Computed effects of heavy- and light-chain mutations in an antibody Fv against holo-[acyl-carrier-protein] synthase

Target, holo-[acyl-carrier-protein] synthase from unclassified Gammaproteobacteria: MIYGIGSDIVKISRIKKIFDIYSDNFAIRILLKEELIKFYESNNKVRFLAMRFAAKEAIVKAMGTGLSKGIWLKDIGIDQDDKGKPFVIFSDKGMKIKESLGIGSSYISLSDDDGLVVAFSVLMSLGKR

Starting antibody Fv, each chain numbered sequentially from its first residue: VH: EVHLLESGGNLVQPGGSLRLSCAASGFTFSKAVLSWVRQAPGKGLEWVSGVLKRKDRTDYADAVKGRFTITRDNSKNTLYLQMNSLRAEDTAIYYCAKLQIIRDAIIFDSWGQGTLVTVSS VL: DIQMTQSPSSLSASVGDRVTITCQASQDISFFLAWYQQKPGKAPELRIYDASTLYTGVPSRFSGSGSGTDFTFTISSLQPEDIATYYCQQTEDVPFTFGPGTKVDIK

In silico complex, binder last:
Amino acid sequence: MIYGIGSDIVKISRIKKIFDIYSDNFAIRILLKEELIKFYESNNKVRFLAMRFAAKEAIVKAMGTGLSKGIWLKDIGIDQDDKGKPFVIFSDKGMKIKESLGIGSSYISLSDDDGLVVAFSVLMSLGKR
Amino acid sequence: EVHLLESGGNLVQPGGSLRLSCAASGFTFSKAVLSWVRQAPGKGLEWVSGVLKRKDRTDYADAVKGRFTITRDNSKNTLYLQMNSLRAEDTAIYYCAKLQIIRDAIIFDSWGQGTLVTVSS
Amino acid sequence: DIQMTQSPSSLSASVGDRVTITCQASQDISFFLAWYQQKPGKAPELRIYDASTLYTGVPSRFSGSGSGTDFTFTISSLQPEDIATYYCQQTEDVPFTFGPGTKVDIK
């Protein structure tokens, strides 16, 4: 059963303006440790941040909690498998919150075109009900 | 717990100079993004200048470009505004304000009480 | 620079009245609009950001809506402590410009 769905649209130019203001401090604020390593290696840091921001916002919307229930953007992350397919990861804190809400499998899809990033997330309920 | 305190406002003649200070506490000053915002008597708010990140990036409103210089001293947790070639239209209460990011929203979440600058003969 | 306008410039209403203030931007600012309350002799205080999101601790009688160029701020039931001047501010691009303000008084 679907627990929730979420989507987000992000202007890459908006993330560029934030990055121009806060530089790496913005990345440190929103990225998991695993993501920070890849951020520092990225050739296009602004696009990297825009993709991650949109994905994290979509997942938070799908959780239905906003940021007020103790989950922060740095508790939700995106990684890729050997074929480049994105999948959702969580910090230890994020995993505990996910489990407490009864959320099972988590899915994410991303696309970008014309300076915009679109993210879409589907979160499944754990087991029966 | 965030505190911002402006000082240095005074009466000056047109063409004169003045330096404003904003003493800050209750947050990590070196990581903060700070701005000056002014309000002429009986008028609205006008953004004046900002220090946008650690590297030497500063921005100014057109009305003050070339005359005002914003600087910060991280060792003293103090933001400065050097105002030169002052004009009557620069008469205002000058506020120091701290910017915050909530997700992708930029907000001015903390303000000082302001310091009055009067430019008149 | 992005110009901001507000309407009305001032209003008077009774306690309990619904109050509505509008704000327009000279170009598309998406949702990057904030509303500030400034009481006489005080510095401004944030009430709403991202056009419609209440800042922490702000009473639920305050609300905002809109996107693009047209935005609305509403006080559902005016209280005596809401006497203030209200400013919108865009944060789409530097300089972060404010509207001219709307003064709200009690009749």
């Amino acid at each position: 059963m679907i627990y929730g769905i979420g989507s987000d649209i992000v202007k890459i130019s908006r993330i560029k303006k934030i990055f121009d203001i806060y530089s790496d401090n913005f990345a440190i604020r929103i990225l998991l440790k695993e993501e920070l390593i890849k951020f520092y290696e990225s050739n296009n840091k602004v696009r990297f941040l825009a993709m991650r921001f949109a994905a994290k916002e979509a997942i938070v919307k799908a959780m239905g909690t906003g940021l007020s229930k103790g989950i922060w953007l740095k508790d939700i992350g995106i990684d890729q498998d050997d074929k480049g397919k994105p999948f959702v990861i969580f910090s230890d804190k994020g995993m505990k919150i996910k489990e407490s809400l009864g959320i099972g499998s988590s899915y994410i899809s991303l696309s970008d075109d014309d300076g915009l990033v679109v993210a879409f997330s589907v979160l499944m309920s754990l087991g029966k009900r | 717990e965030v505190h911002l305190l402006e000082s240095g406002g005074n009466l000056v003649q047109p063409g004169g100079s003045l330096r404003l200070s904003c003493a800050a506490s209750g947050f990590t000053f070196s990581k903060a993004v700070l701005s000056w915002v002014r309000q002429a008597p009986g008028k609205g708010l006008e953004w004046v200048s900002g220090v946008l990140k650690r590297k030497d990036r500063t921005d100014y409103a057109d009305a003050v470009k070339g005359r005002f210089t914003i600087t910060r001293d991280n060792s003293k947790n103090t933001l400065y505004l050097q105002m030169n070639s002052l004009r009557a239209e620069d008469t205002a209460i000058y506020y120091c304000a701290k910017l915050q990011i909530i997700r992708d929203a930029i907000i001015f979440d903390s303000w000082g009480q302001g310091t009055l600058v009067t430019v008149s003969s | 620079d992005i110009q901001m306008t507000q309407s009305p410039s001032s209003l008077s209403a009774s306690v309990g009245d619904r109050v509505t203030i509008t704000c327009q931007a000279s170009q598309d600012i998406s949702f990057f609009l904030a509303w500030y309350q400034q009481k006489p002799g005080k510095a401004p205080e944030l009430r709403i950001y991202d056009a419609s999101t209440l800042y922490t601790g702000v009473p639920s009688r305050f609300s905002g809506s809109g996107s693009g160029t047209d935005f609305t701020f509403t006080i559902s039931s005016l209280q005596p402590e809401d006497i203030a001047t209200y400013y919108c501010q865009q944060t789409e691009d530097v300089p972060f410009t404010f509207g001219p303000g709307t003064k709200v008084d009690i009749k």

Structures and binding effects alike were computed, not measured: each call rests on how a structure prediction model scored the modelled interface.

1. The first variant combined heavy V33L in CDR-H1, heavy K53I in CDR-H2 and heavy I102E in CDR-H3. It was a far poorer predicted binder, and the parent sequence was kept. In the parent, V33 packed against target I21 and Y22, while K53 paired backbone to backbone with I21 and also lay against Y22. I102 had no steady contact with the target. The variant's complex was not modelled with confidence, so its new contacts cannot be read. The negative charge brought in by E102 may have been unwelcome, but the three mutations were not separated.

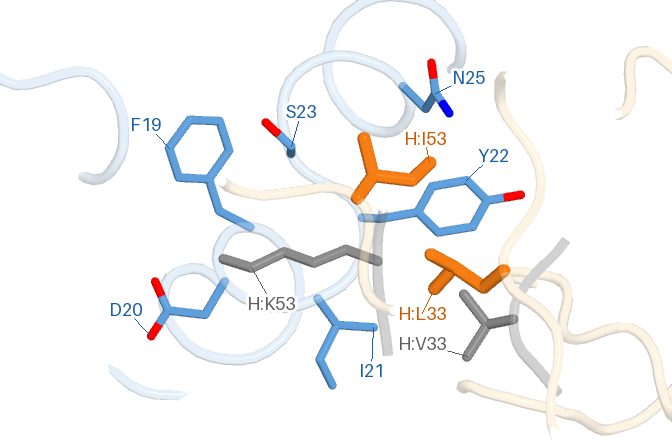
Close-up of heavy K53I and V33L, with the old side chains in gray, the new ones in orange and target residues F19, D20, I21, Y22, S23 and N25 in blue. These views use one predicted model apiece and draw its polar contacts as dashes; the description keeps to bonds found in a majority of the models.

2. The second variant carried heavy D104N in CDR-H3 and light F32Q in CDR-L1. It ranked level with the parent sequence, which was retained. Heavy residue 104 held target R14 through a backbone hydrogen bond and packed on F53, and N104 did both just as D104 had. Light F32 had lain against R14; Q32 kept that packing and added a hydrogen bond to the same arginine. The likely reason for the flat result is that the original contacts survived almost intact, with the loss of an aromatic ring perhaps offsetting the new polar bond.

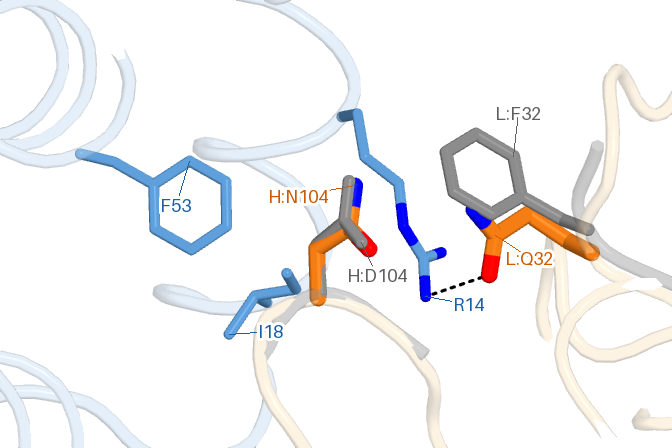
Close-up of heavy D104N and light F32Q with target residues R14, I18 and F53.

3. Heavy K53W, heavy L99D and light F32Y were tested together next. The modelled interaction became much weaker, and the parent sequence stood. K53 had supplied the backbone pairing with target I21 and packing on Y22, L99 in CDR-H3 had only grazed Y22, and light F32 had packed on R14. No reliable arrangement was predicted for the variant. The bulk of tryptophan and the charge of D99 beside a largely nonpolar stretch of the target are both possible causes, and this variant cannot tell them apart.

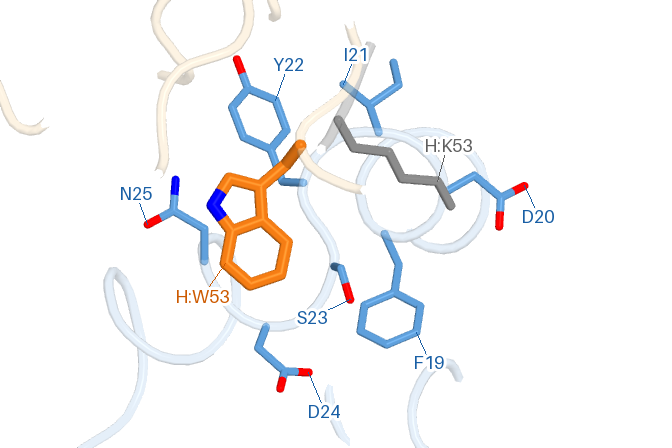
Close-up of heavy K53W with target residues F19, D20, I21, Y22, S23, D24 and N25.

4. Heavy Q100L in CDR-H3 was paired with light D28R in CDR-L1. The pair was predicted to be harmless, with no real change in rank, and neither mutation was carried forward. Q100 had made a hydrogen bond to target R29; L100 lost it and kept only light contact with Y22 and R29. Light residue 28 had no steady target contact before or after. The inference is that the Q100 hydrogen bond contributed little to the predicted binding.

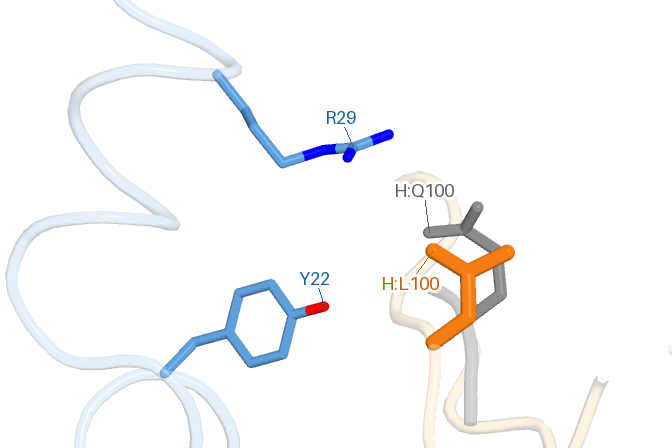
Close-up of heavy Q100L with target residues Y22 and R29.

5. This variant joined heavy I101R in CDR-H3 to light F96L in CDR-L3. It ranked far worse, leaving the parent sequence in place. I101 had packed on target Y22 and F26 while its backbone bonded to R29; light F96 had made only slight contact with I21. The variant gave no trustworthy complex. A charged arginine is poorly suited to a spot lined by two aromatic residues, and it would also bring positive charge close to R29, so I101R is the likelier cause, although F96L was not tested alone.

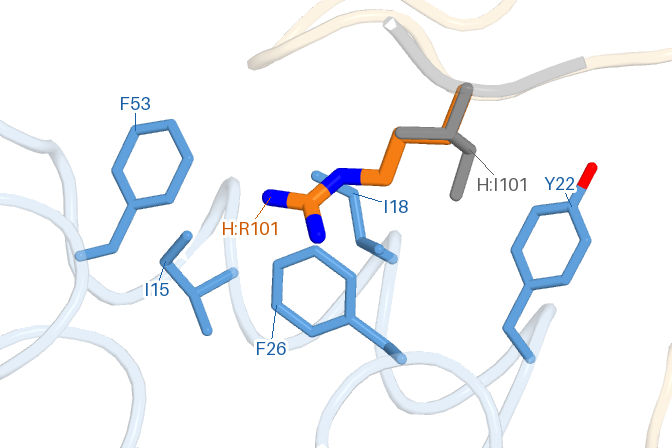
Close-up of heavy I101R, the variant laid onto the earlier design's pose, with target residues I15, I18, Y22, F26 and F53.

6. Heavy R57K in CDR-H2 and light F32Y in CDR-L1 were introduced together. A predicted gain followed, and both mutations entered the parent sequence. R57 had barely met target D20, and K57 had no steady contact at all. Light Y32 packed on R14, as F32 had. The listed contacts therefore do not explain the improvement. Tyrosine keeps the aromatic ring and adds a polar hydroxyl, which may suit a charged neighbor such as R14, but the credit cannot be assigned to either mutation.

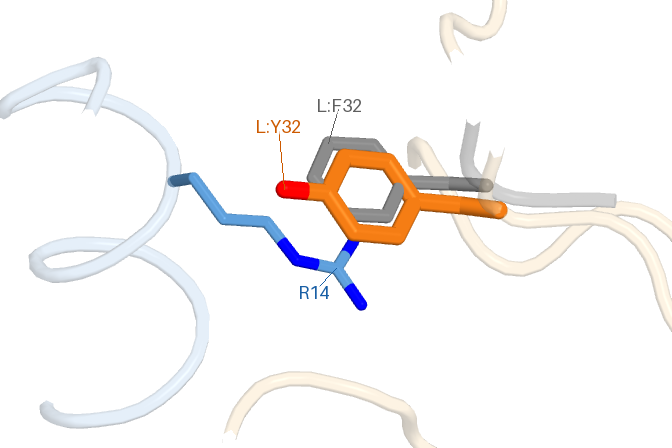
Close-up of light F32Y with target residue R14.

7. Heavy K31Q in CDR-H1, heavy R103P in CDR-H3 and light D93N in CDR-L3 made up the next variant. Together they were predicted to be strongly harmful, and the parent sequence was unchanged. K31 had touched target N25 only lightly, and light D93 had done the same with K17. R103 had done far more, forming a salt bridge with E57 and packing on F53, E57 and L67. The variant's pose was too uncertain to interpret. Proline has no charge with which to answer E57, which makes R103P the most probable source of the loss.

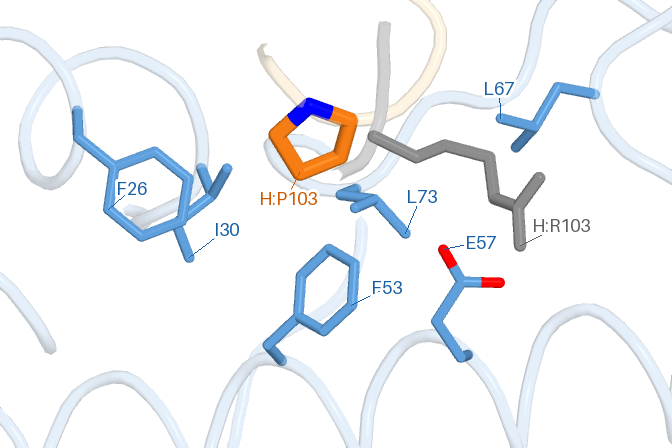
Close-up of heavy R103P with target residues F26, I30, F53, E57, L67 and L73.

8. Heavy V33W in CDR-H1 was combined with heavy L52M in CDR-H2. This was a much poorer predicted binder, so the parent sequence remained. V33 had packed on target I21 and Y22, and L52 had touched I21 lightly. The model gave no dependable placement of the variant on the target. Tryptophan is far larger than valine, and crowding at position 33 is a reasonable inference, though L52M was changed at the same time.

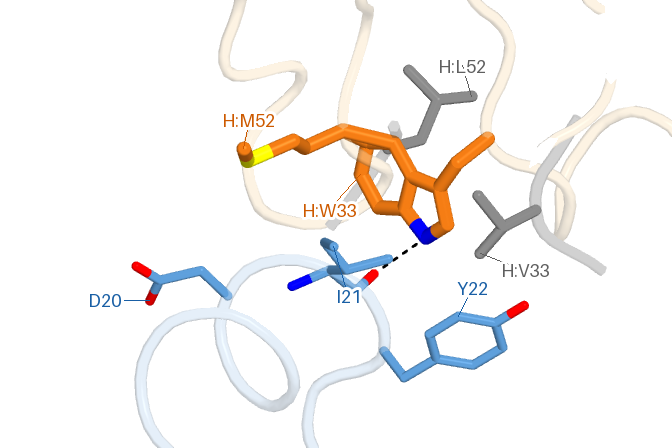
Close-up of heavy V33W and L52M with target residues D20, I21 and Y22.

9. Heavy K53Q in CDR-H2, light Y32F in CDR-L1 and light E92D in CDR-L3 were then tried. The variant and the parent sequence were predicted to bind about equally, and nothing was carried forward. K53, which at this stage made only slight contact with target D20 and I21, gave way to Q53, which showed backbone pairing with I21, packing on Y22 and N25, and a hydrogen bond to N25. F32 still packed on R14, and D92 kept both the backbone hydrogen bond and the salt bridge to K17. Why the added contacts at residue 53 brought no net gain is not clear from the model.

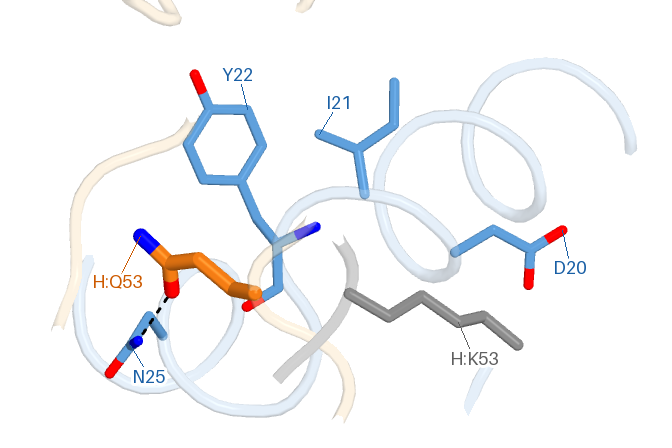
Close-up of heavy K53Q with target residues D20, I21, Y22 and N25.

10. Two CDR-H3 mutations, heavy R103I and heavy I106D, were made together. The modelled interaction weakened greatly, and the parent sequence was kept. R103 had bridged to target E57 and packed on F53, E57 and L67, while I106 had lightly touched R14, I18 and I21. No confident complex was obtained. Isoleucine cannot replace the charge pairing with E57, and an acid at 106 would sit near two isoleucines; either change could account for the loss.

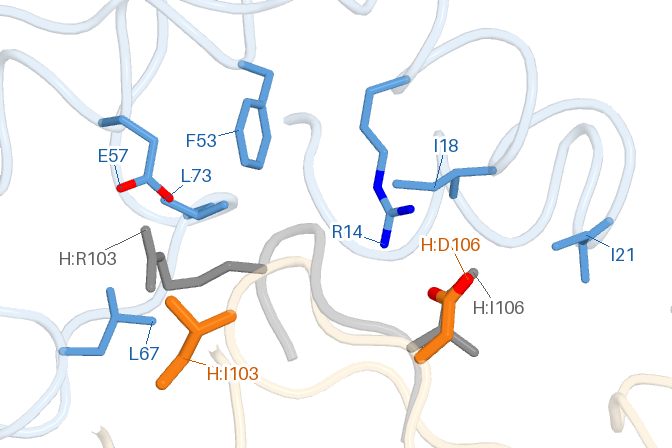
Close-up of heavy R103I and I106D, the variant laid onto the earlier design's pose, with target residues R14, I18, I21, F53, E57, L67 and L73.

11. Heavy K53L in CDR-H2 accompanied heavy I101L in CDR-H3. The variant ranked better, and both leucines were carried forward. K53 had only brushed target D20 and I21, whereas L53 paired backbone to backbone with I21 and packed on Y22 and N25. L101 kept the packing on Y22 and F26 and the backbone hydrogen bond to R29, and added I18. A backbone hydrogen bond from heavy L99 to Y22 disappeared. Greater nonpolar contact probably outweighed that loss, with the share of each leucine unknown.

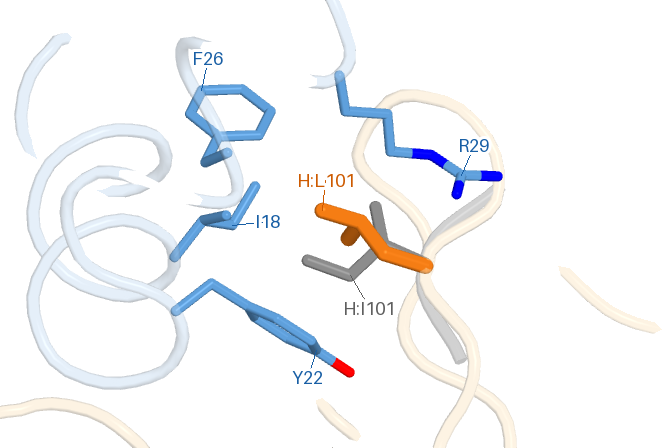
Close-up of heavy I101L with target residues I18, Y22, F26 and R29.

12. Heavy I106L in CDR-H3 was joined by light T91D in CDR-L3. Predicted binding improved again, and both mutations were added to the parent sequence. I106 had made marginal contact with target R14, I21 and Y22; L106 packed properly on I21 and Y22. Light residue 91 kept its backbone hydrogen bond to R14, and D91 added a salt bridge to that arginine. The L99 backbone bond to Y22 returned, while heavy R103 no longer packed on F53. Opposite charges at D91 and R14 offer a simple explanation, but L106 may have contributed as much.

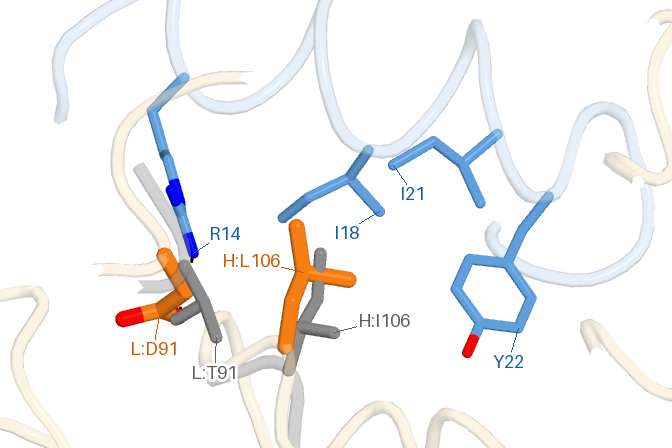
Close-up of heavy I106L and light T91D with target residues R14, I18, I21 and Y22.

13. The next variant held heavy K31L in CDR-H1, heavy L52N in CDR-H2 and heavy D104L in CDR-H3. It was a better predicted binder, and all three mutations were carried forward. L31 touched target N25 as lightly as K31 had, and N52 still packed on I21. The clearest change was at 104: the backbone hydrogen bond to R14 and the packing on F53 remained, and L104 also packed on R14, I15 and I18. Heavy R103 gained a salt bridge with D8 and packed on F53 again. Leucine's nonpolar side chain plausibly suits this patch better than aspartate, though the mutations were not tested singly.

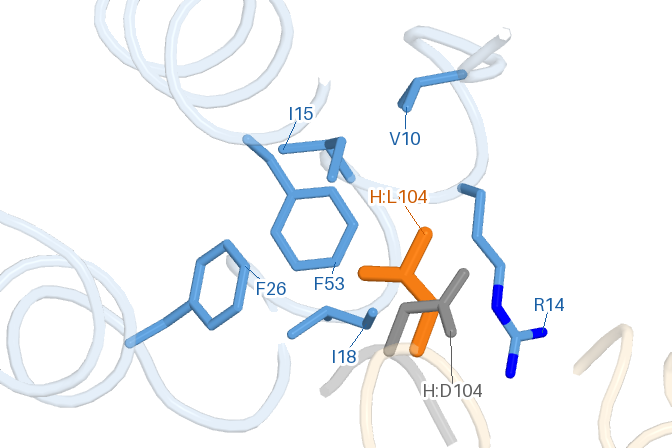
Close-up of heavy D104L with target residues V10, R14, I15, I18, F26 and F53.

14. Heavy V33M in CDR-H1 and heavy L104M in CDR-H3 were substituted together. The predicted loss was large, and the parent sequence was retained. Yet M33 still packed on target I21 and Y22, and M104 reproduced every contact of L104. Heavy L101 even gained a backbone hydrogen bond to Y22 and packing on R29. What vanished was the salt bridge between heavy R54 and D20. That lost charge pairing may have mattered, but the contacts do not fully account for so large a drop.

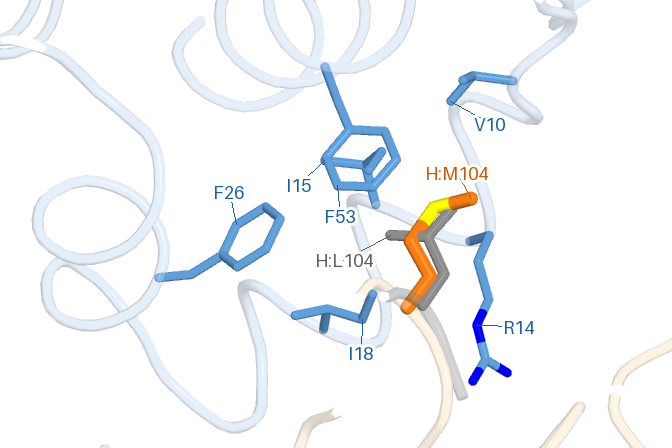
Close-up of heavy L104M with target residues V10, R14, I15, I18, F26 and F53.

15. Heavy L31E in CDR-H1 was tested with light D91N in CDR-L3. The change in rank was negligible, and the parent sequence stayed as it was. E31 touched target N25 no more firmly than L31. N91 kept the backbone hydrogen bond to R14 but exchanged the salt bridge for an ordinary hydrogen bond. Asparagine is neutral yet still polar, which may be why it served nearly as well here.

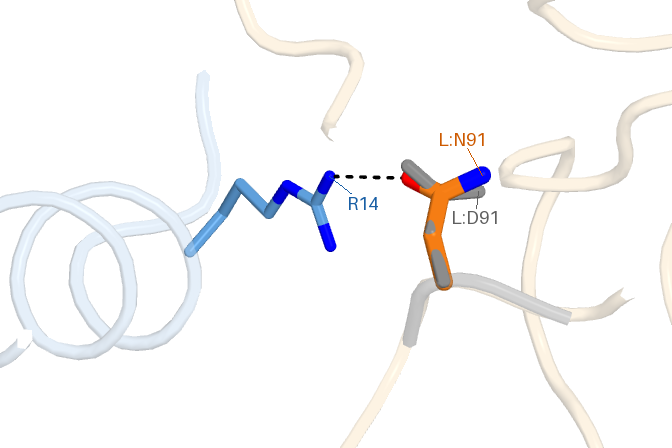
Close-up of light D91N with target residue R14.

The best predicted binder overall was the variant of paragraph 13, which ranked far better than the starting Fv. It carries heavy K31L, L52N, K53L, R57K, I101L, D104L and I106L, and light F32Y and T91D: VH: EVHLLESGGNLVQPGGSLRLSCAASGFTFSLAVLSWVRQAPGKGLEWVSGVNLRKDKTDYADAVKGRFTITRDNSKNTLYLQMNSLRAEDTAIYYCAKLQLIRLALIFDSWGQGTLVTVSS VL: DIQMTQSPSSLSASVGDRVTITCQASQDISFYLAWYQQKPGKAPELRIYDASTLYTGVPSRFSGSGSGTDFTFTISSLQPEDIATYYCQQDEDVPFTFGPGTKVDIK

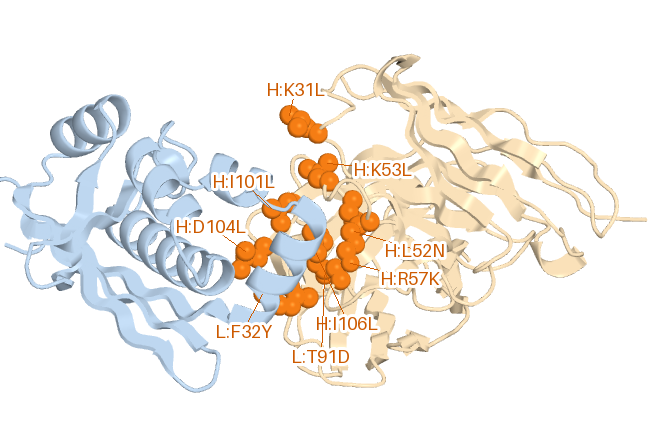
The whole final complex, target in pale blue and binder in pale orange, with the side chains that differ from the start shown as orange spheres.

The predictions favor a binder that sets a nonpolar heavy-chain surface against target I15, I18, I21, Y22, F26 and F53, with charged residues around it. In CDR-H3, leucine at 101, 104 and 106 appeared in improved variants, each time alongside other mutations. Arginine at 101 and aspartate at 106 appeared only in variants that fell sharply. At heavy 53, leucine accompanied a gain and glutamine was neutral, while isoleucine and tryptophan occurred in failed combinations, so a nonpolar side chain alone is no guarantee. Heavy V33 is best left alone: leucine, tryptophan and methionine there all coincided with large predicted losses, though never in isolation.

Charge matters at the edges. Heavy R103 faces target E57 and, in the final model, D8; both variants that replaced it fared far worse. Heavy R54 pairs with D20 and is worth preserving. On the light chain, target R14 accepts an aromatic residue at 32 and an acidic or polar one at 91, while an acid at 92 answers K17. Heavy 31 and 100 and light 28 tolerated change in variants that held their rank, and so look less critical. The main things to avoid are charge placed against the nonpolar patch, loss of R103, and enlargement of V33.